The site on this target, an ArsR-family DNA-binding transcriptional regulator from Actinomycetes, poses a mixed chemical problem. Its largely helical surface sets leucine and isoleucine side chains among several acidic groups and an arginine. A binder must cover the greasy parts without cutting the charges off from water or a polar partner.

Target sequence: MVLGRWAPLSHPRIEDVALDDLLRALADPTRRAIVRLLIAEGDRPCGTFGLPVAASTLSHHFRALREAGLIRQWDEGRQRMNTLRLDELATRFPGLVENVLDAPD

Starting nanobody: QVKLQQSGGGLVQPGGSLRLSCAASESISGVLASGWYRQAPGNQRELVATIILKRYLNYADSVKGRFTISRDNAKNTVYLQMNNLEPGDTAVYYCNLRQRPRGPETEDYWGQGTQVTVSS

All structures and binding outcomes described here were computed, not measured. Residues are numbered sequentially along each chain, not by an antibody scheme. Every mutation was made in the nanobody, and each mutant was built from and compared with the baseline, the best design up to that point.

## Mutant 1: A33T, K54L, Y56S, R98D

Combining A33T in CDR1, K54L and Y56S in CDR2, and R98D in CDR3 sharply decreased predicted affinity. No reliable complex emerged. In the starting model, Ala33 had rested against target Ala40, Lys54 had made a backbone hydrogen bond to target Asp102, and Tyr56 had leaned on target Arg36. Arg98 had lain beside target Glu41, where an aspartate might be repelled, but no single mutation could be blamed.

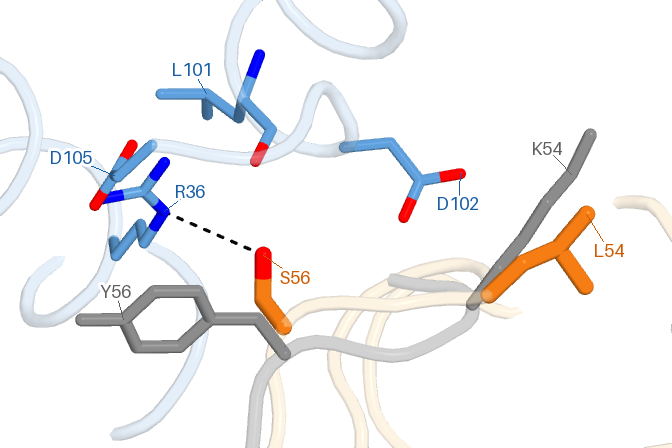
Y56S and K54L near target Arg36, Leu101, Asp102 and Asp105, with old side chains gray, new ones orange and target residues blue. Throughout, dashed lines are the polar contacts of just the one model drawn; the text follows the consensus of the predictions, so the two can differ.

## Mutant 2: I52V

With I52V in CDR2, predicted affinity was essentially unchanged. Valine is a carbon shorter than isoleucine but keeps the branch next to the backbone, and it still reached target Arg36, Ile39 and Ala40. Small gains and losses elsewhere apparently balanced out, and the baseline kept Ile52.

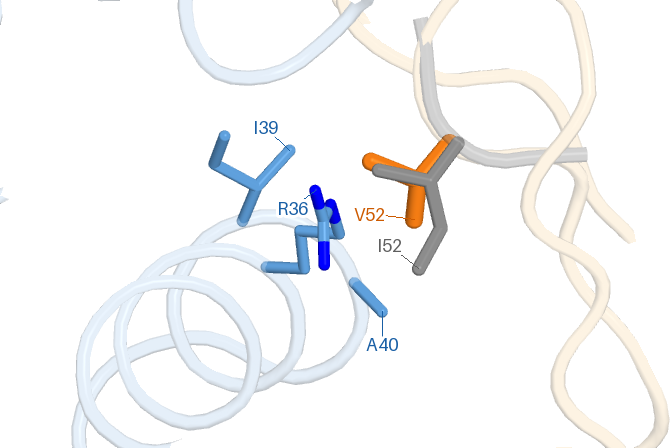
I52V beside target Arg36, Ile39 and Ala40.

## Mutant 3: I28V, L53G, R55S, R100K

Predicted affinity decreased when I28V, L53G, R55S and R100K were made together. In CDR2, Leu53 had nestled against target Ile39, Glu98 and Leu101, whereas glycine only grazed target Asp102. Ser55 added a hydrogen bond to that aspartate, Lys100 preserved the salt bridge to target Glu98, and position 28 stayed clear of the interface. Losing the leucine's hydrophobic cover was a plausible cause, though it was not tested alone.

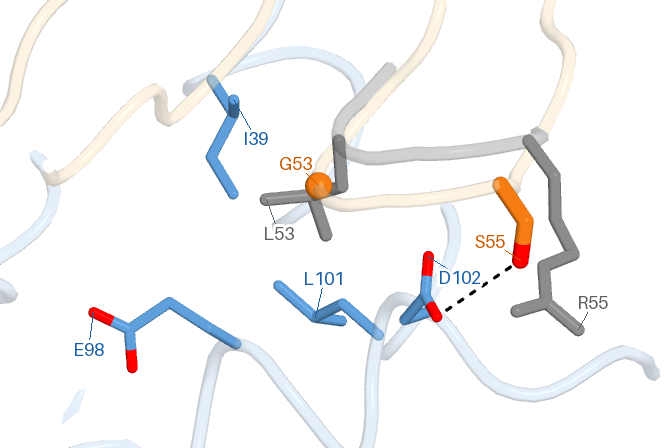
L53G and R55S with target Ile39, Glu98, Leu101 and Asp102.

## Mutant 4: L32I

The CDR1 mutation L32I lowered predicted affinity. Leu32 had only brushed target Ile39 and Leu86. Isoleucine sat more firmly against Ile39, but its neighbour Ala33 lost contact with target Ala40. Moving the branch toward the backbone may have disturbed the loop.

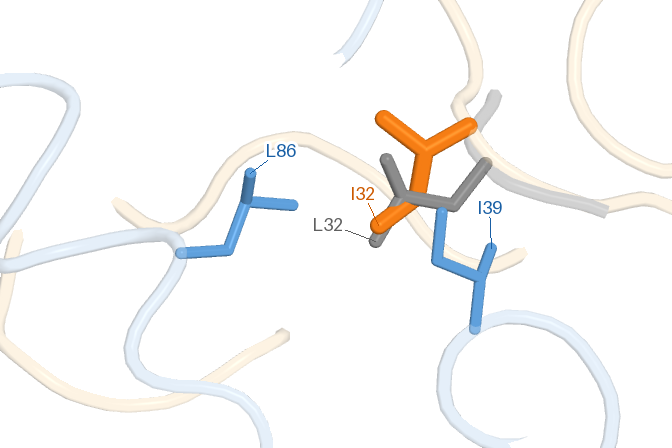
L32I near target Ile39 and Leu86.

## Mutant 5: Y56E

Y56E, in CDR2, decreased predicted affinity. Glutamate stayed against target Arg36, as tyrosine had, and even formed a salt bridge with it. However, nanobody Ala33 left target Ala40, and nanobody Arg55 lost its backbone hydrogen bond to target Asp102. An exposed ion pair often gains little over hydration, and this one probably could not replace the ring's broad surface.

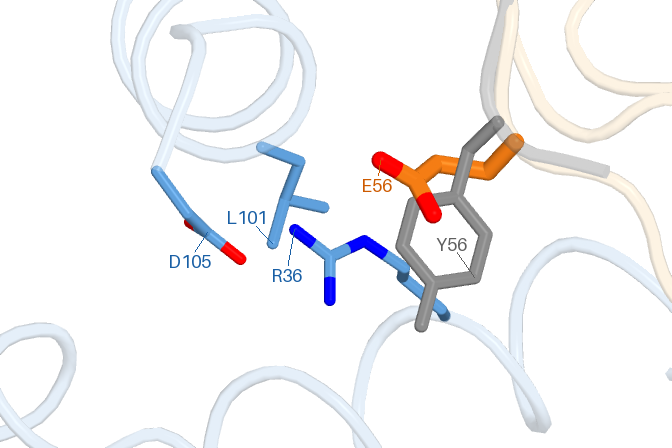
Y56E with target Arg36, Leu101 and Asp105.

## Mutant 6: L32Y, R55H, Y56E, P101D

The set L32Y, R55H, Y56E and P101D brought a large decrease in predicted affinity. The mutant could not be placed on the target with confidence. Y56E was already unfavorable alone, and P101D put another acid where proline had skimmed target Asp87, but the individual effects could not be separated.

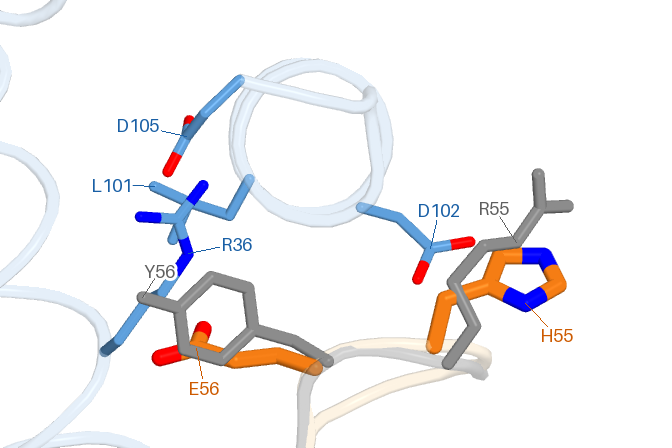
Y56E and R55H, laid onto the baseline's pose, near target Arg36, Leu101, Asp102 and Asp105.

## Mutant 7: I52A

Shortening the CDR2 isoleucine with I52A decreased predicted affinity. Alanine still touched target Ala40 but no longer reached Arg36 or Ile39. Nanobody Tyr56 gained a hydrogen bond to the backbone of target Ala103, which apparently did not make up for the lost packing.

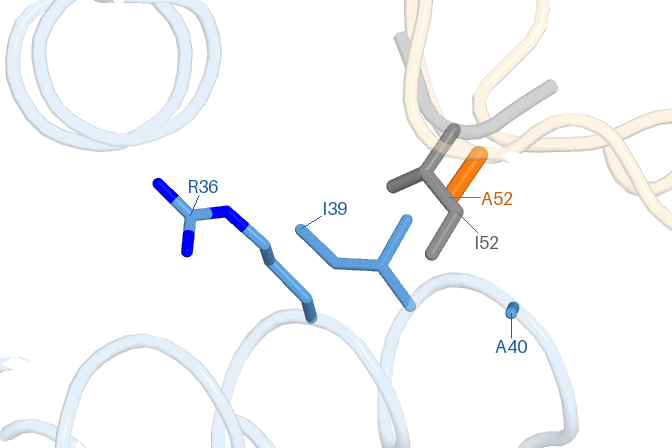
I52A beside target Arg36, Ile39 and Ala40.

## Mutant 8: R55S

Made alone, R55S increased predicted affinity. Arginine at this CDR2 position had engaged target Asp102 only through the backbone, with no salt bridge. Serine kept that bond and added another to the same aspartate, probably because its short side chain holds a hydroxyl close by. Framework Tyr37 also gained a hydrogen bond to target Glu41. This mutant became the baseline, showing that an unfavorable combination such as mutant 3 can hide a useful mutation.

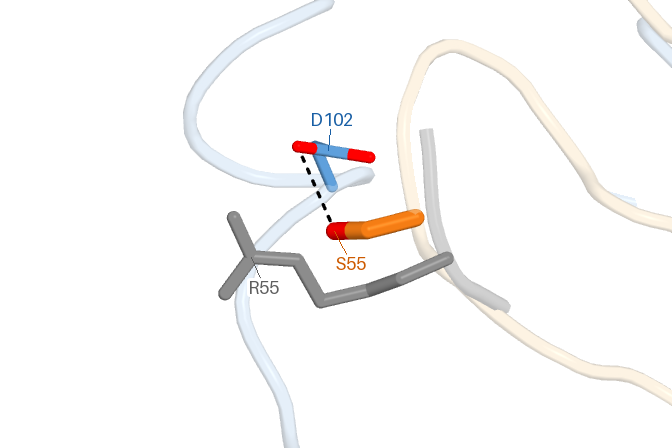
R55S next to target Asp102.

## Mutant 9: R98F

Predicted affinity fell steeply with R98F in CDR3. Arginine had stretched along target Ala40 and Glu41, whereas phenylalanine lay against target Ile39 and Gly42. The rigid, neutral ring presumably suited this acidic helix end less well than a flexible, positive chain.

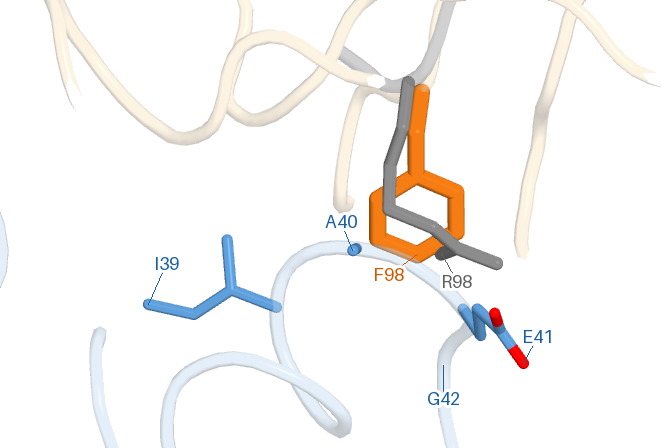
R98F with target Ile39, Ala40, Glu41 and Gly42.

## Mutant 10: A33W

A33W in CDR1 produced a large decrease in predicted affinity. Alanine had fitted against target Ala40, but with tryptophan no dependable binding mode was found. Contact between two alanines implies a close approach, which likely left no room for an indole ring.

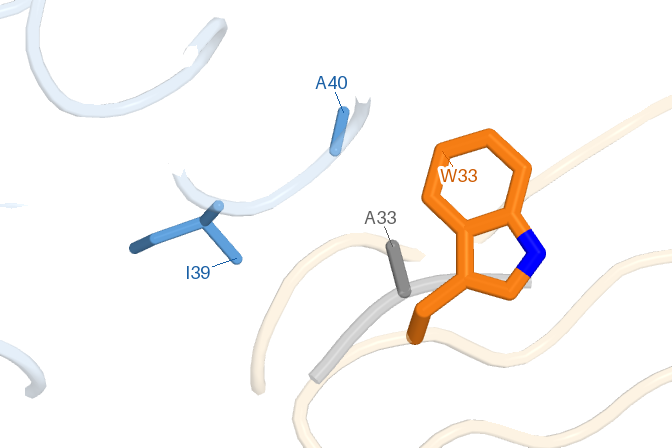
A33W near target Ile39 and Ala40.

## Mutant 11: R100K

The CDR3 mutation R100K left predicted affinity about the same. In the baseline, Arg100 had formed salt bridges with target Asp87 and Glu98, while lysine made no lasting contact. That their loss cost so little suggested these ion pairs were not essential. Arg100 stayed in the baseline.

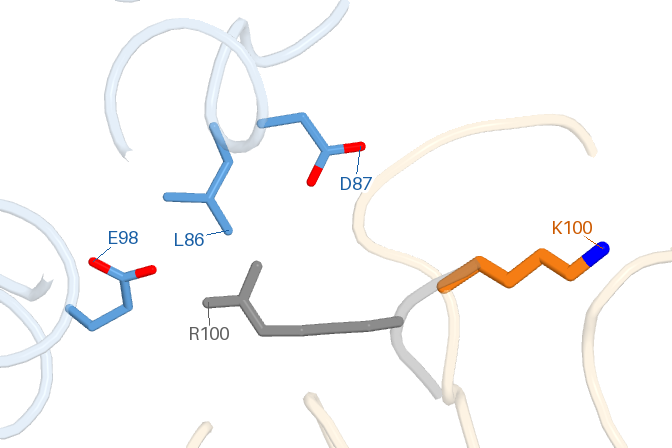
R100K near target Leu86, Asp87 and Glu98.

## Mutant 12: R98N

After R98N, predicted affinity decreased. Asparagine hydrogen-bonded to the backbone of target Ile39 but gave up arginine's contact with target Ala40 and Glu41. Nanobody Arg100 also lost its salt bridges. Together with R98F, this suggested that the position needed both reach and positive charge.

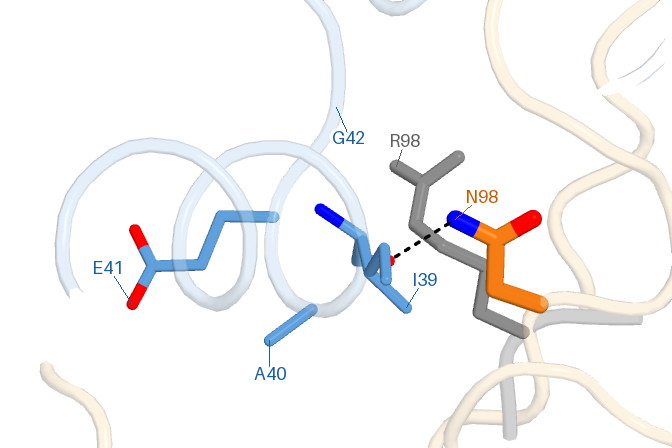
R98N with target Ile39, Ala40, Glu41 and Gly42.

## Mutant 13: I52L

Swapping isomers with I52L reduced predicted affinity. Leucine kept contact with target Arg36 and Ala40 but missed Ile39, and nanobody Ala33 and Tyr37 lost their hold on target Ala40 and Glu41, respectively. Since valine had been tolerated, branching next to the backbone seemed to matter more than matching size.

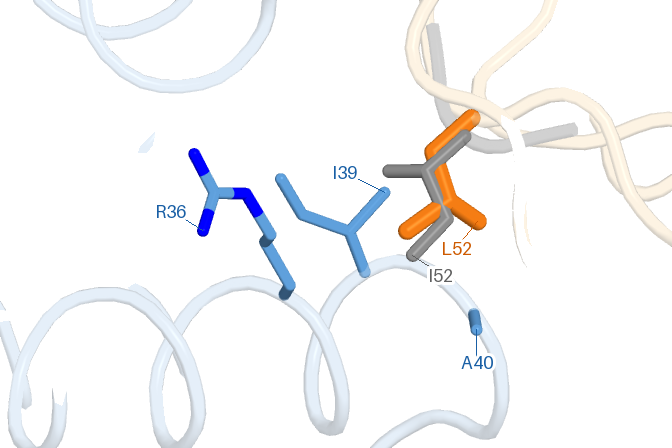
I52L beside target Arg36, Ile39 and Ala40.

## Mutant 14: I52Q

With I52Q, predicted affinity decreased greatly. The modelling gave no trustworthy complex. Glutamine lacks isoleucine's branch and probably brought a water-seeking amide onto the nonpolar surface of target Ile39 and Ala40.

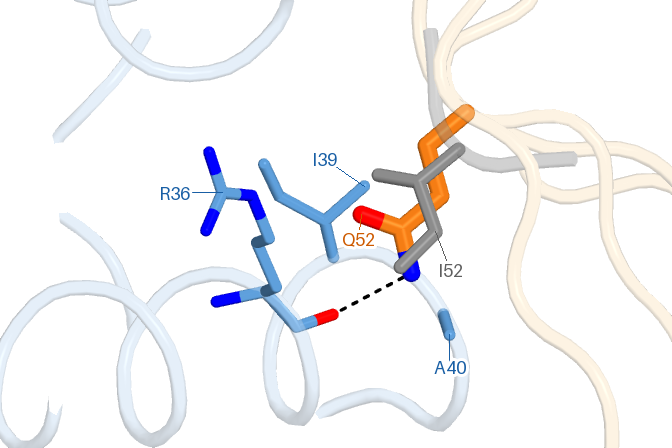
I52Q beside target Arg36, Ile39 and Ala40.

## Mutant 15: N58Y

N58Y in CDR2 raised predicted affinity. Asparagine had made no persistent contact, but the larger tyrosine reached target Leu37, and framework Leu47 settled against target Glu41. The ring likely helped by extending the interface over more hydrophobic surface. Tyr58 joined Ser55 in the baseline.

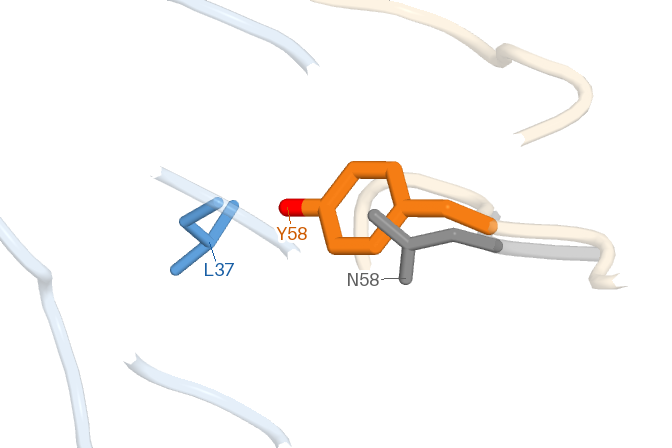
N58Y next to target Leu37.

## Mutant 16: L32F, T50Q, S55V, Y56P

Together, L32F, T50Q, S55V and Y56P decreased predicted affinity by a wide margin. No convincing pose remained. Valine lacked the hydroxyl that Ser55 had offered target Asp102. Proline had neither a backbone NH nor the phenol ring of Tyr56, which in this baseline lay against target Arg36 and hydrogen-bonded to target Asp102 and Asp105. The bulkier residues at 32 and 50 may also have crowded target Ile39 and Ala40.

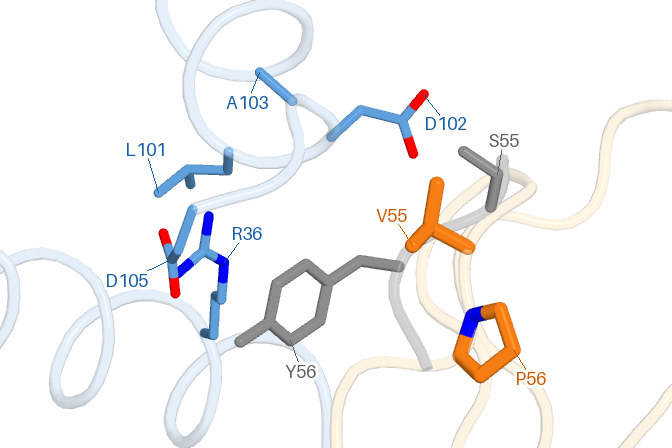
Y56P and S55V, laid onto the baseline's pose, near target Arg36, Leu101, Asp102, Ala103 and Asp105.

## Mutant 17: A33G, I52V, Y56W, R98T

A large decrease in predicted affinity followed A33G, I52V, Y56W and R98T. The nanobody shifted on the target. Val52 kept isoleucine's contacts, and Trp56 still covered target Arg36 but lost tyrosine's hydrogen bonds to target Asp102 and Asp105. Gly33 and Thr98 both disengaged, removing Ala33's contact with target Ala40 and Arg98's bonds to the backbone of target Ile39 and Ala40. New contacts from nanobody Thr50 and Tyr58 apparently could not compensate.

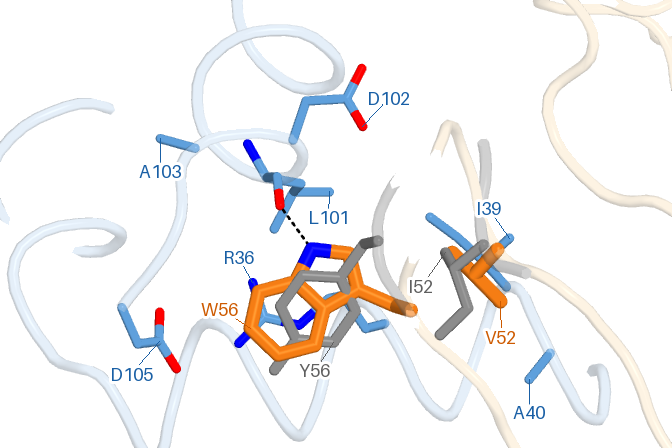
Y56W and I52V among target Arg36, Ile39, Ala40, Leu101, Asp102, Ala103 and Asp105.

## Mutant 18: L32A, I52V, Y56D, P101R

Predicted affinity dropped sharply with L32A, I52V, Y56D and P101R. The position of the nanobody became uncertain. I52V had been neutral earlier, so suspicion fell on the others. Ala32 offered less surface to target Ile39, Asp56 put negative charge near target Asp102 and Asp105, and Arg101 may have loosened CDR3.

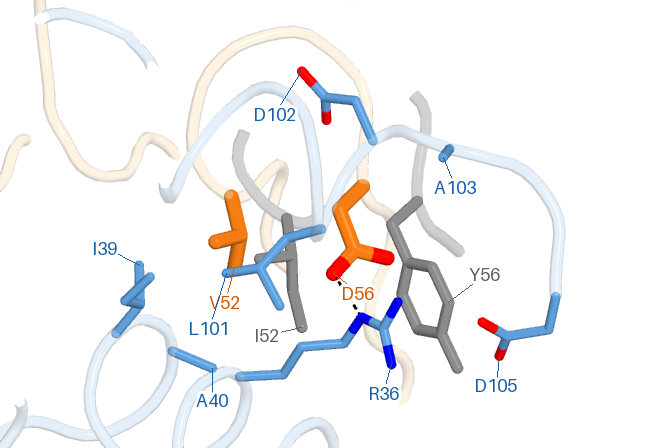
I52V and Y56D among target Arg36, Ile39, Ala40, Leu101, Asp102, Ala103 and Asp105.

## Mutant 19: S34M, R100K, P104Q, D108T

S34M in CDR1, with R100K, P104Q and D108T in CDR3, increased predicted affinity. Arg100 had paired with target Glu98, whereas Lys100 lay against target Asp87 and formed a salt bridge there. Gln104 came just within reach of that aspartate, and positions 34 and 108 remained out of contact. R100K alone had been neutral in an earlier baseline, and these contacts did not fully explain the gain. All four mutations were carried forward.

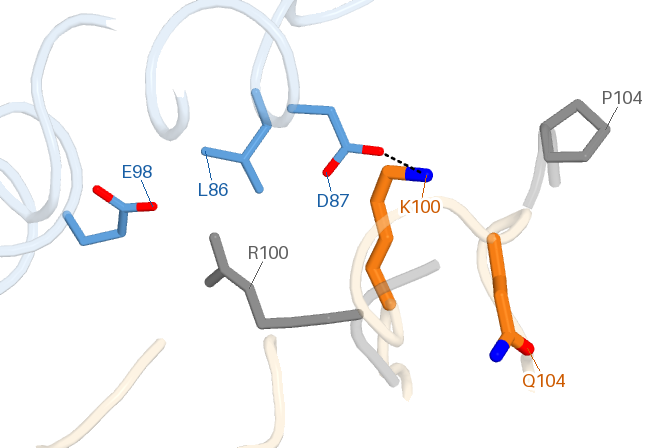
R100K and P104Q near target Leu86, Asp87 and Glu98.

## The resulting design

Mutant 19 was the best design overall, carrying S34M, R55S, N58Y, R100K, P104Q and D108T. Its interface was modelled with confidence, and its predicted affinity was far above that of the starting nanobody.

Final nanobody: QVKLQQSGGGLVQPGGSLRLSCAASESISGVLAMGWYRQAPGNQRELVATIILKSYLYYADSVKGRFTISRDNAKNTVYLQMNNLEPGDTAVYYCNLRQKPRGQETETYWGQGTQVTVSS

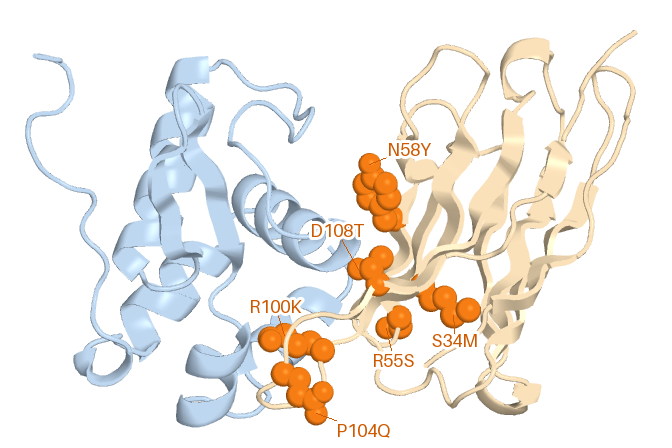
The whole final complex, with the target pale blue, the nanobody pale orange and side chains that differ from the start as orange spheres.

## What the predictions favored

The predictions favored close, shape-matched packing on the target helix that carries Arg36, Leu37, Ile39 and Ala40. On the nanobody, this meant a small alanine at 33, isoleucine or valine at 52, and tyrosines at 56 and 58. Leu32 and Leu53 completed the cover of target Ile39, although Leu53 was never varied alone.

Around that core, they favored well-placed polar groups. The nanobody's backbone at 54 to 56 and the Ser55 hydroxyl held target Asp102, while the long, positive Arg98 lay along target Ala40 and Glu41. Either arginine or lysine served at nanobody position 100, near target Asp87 and Glu98.

The predictions argued against bulk at nanobody position 33, isoleucine at 32, an acid at 56, and replacing Arg98. At 52 they disfavored side chains that were tiny, polar or branched farther out. An added salt bridge or hydrogen bond did not pay when packing was lost in exchange.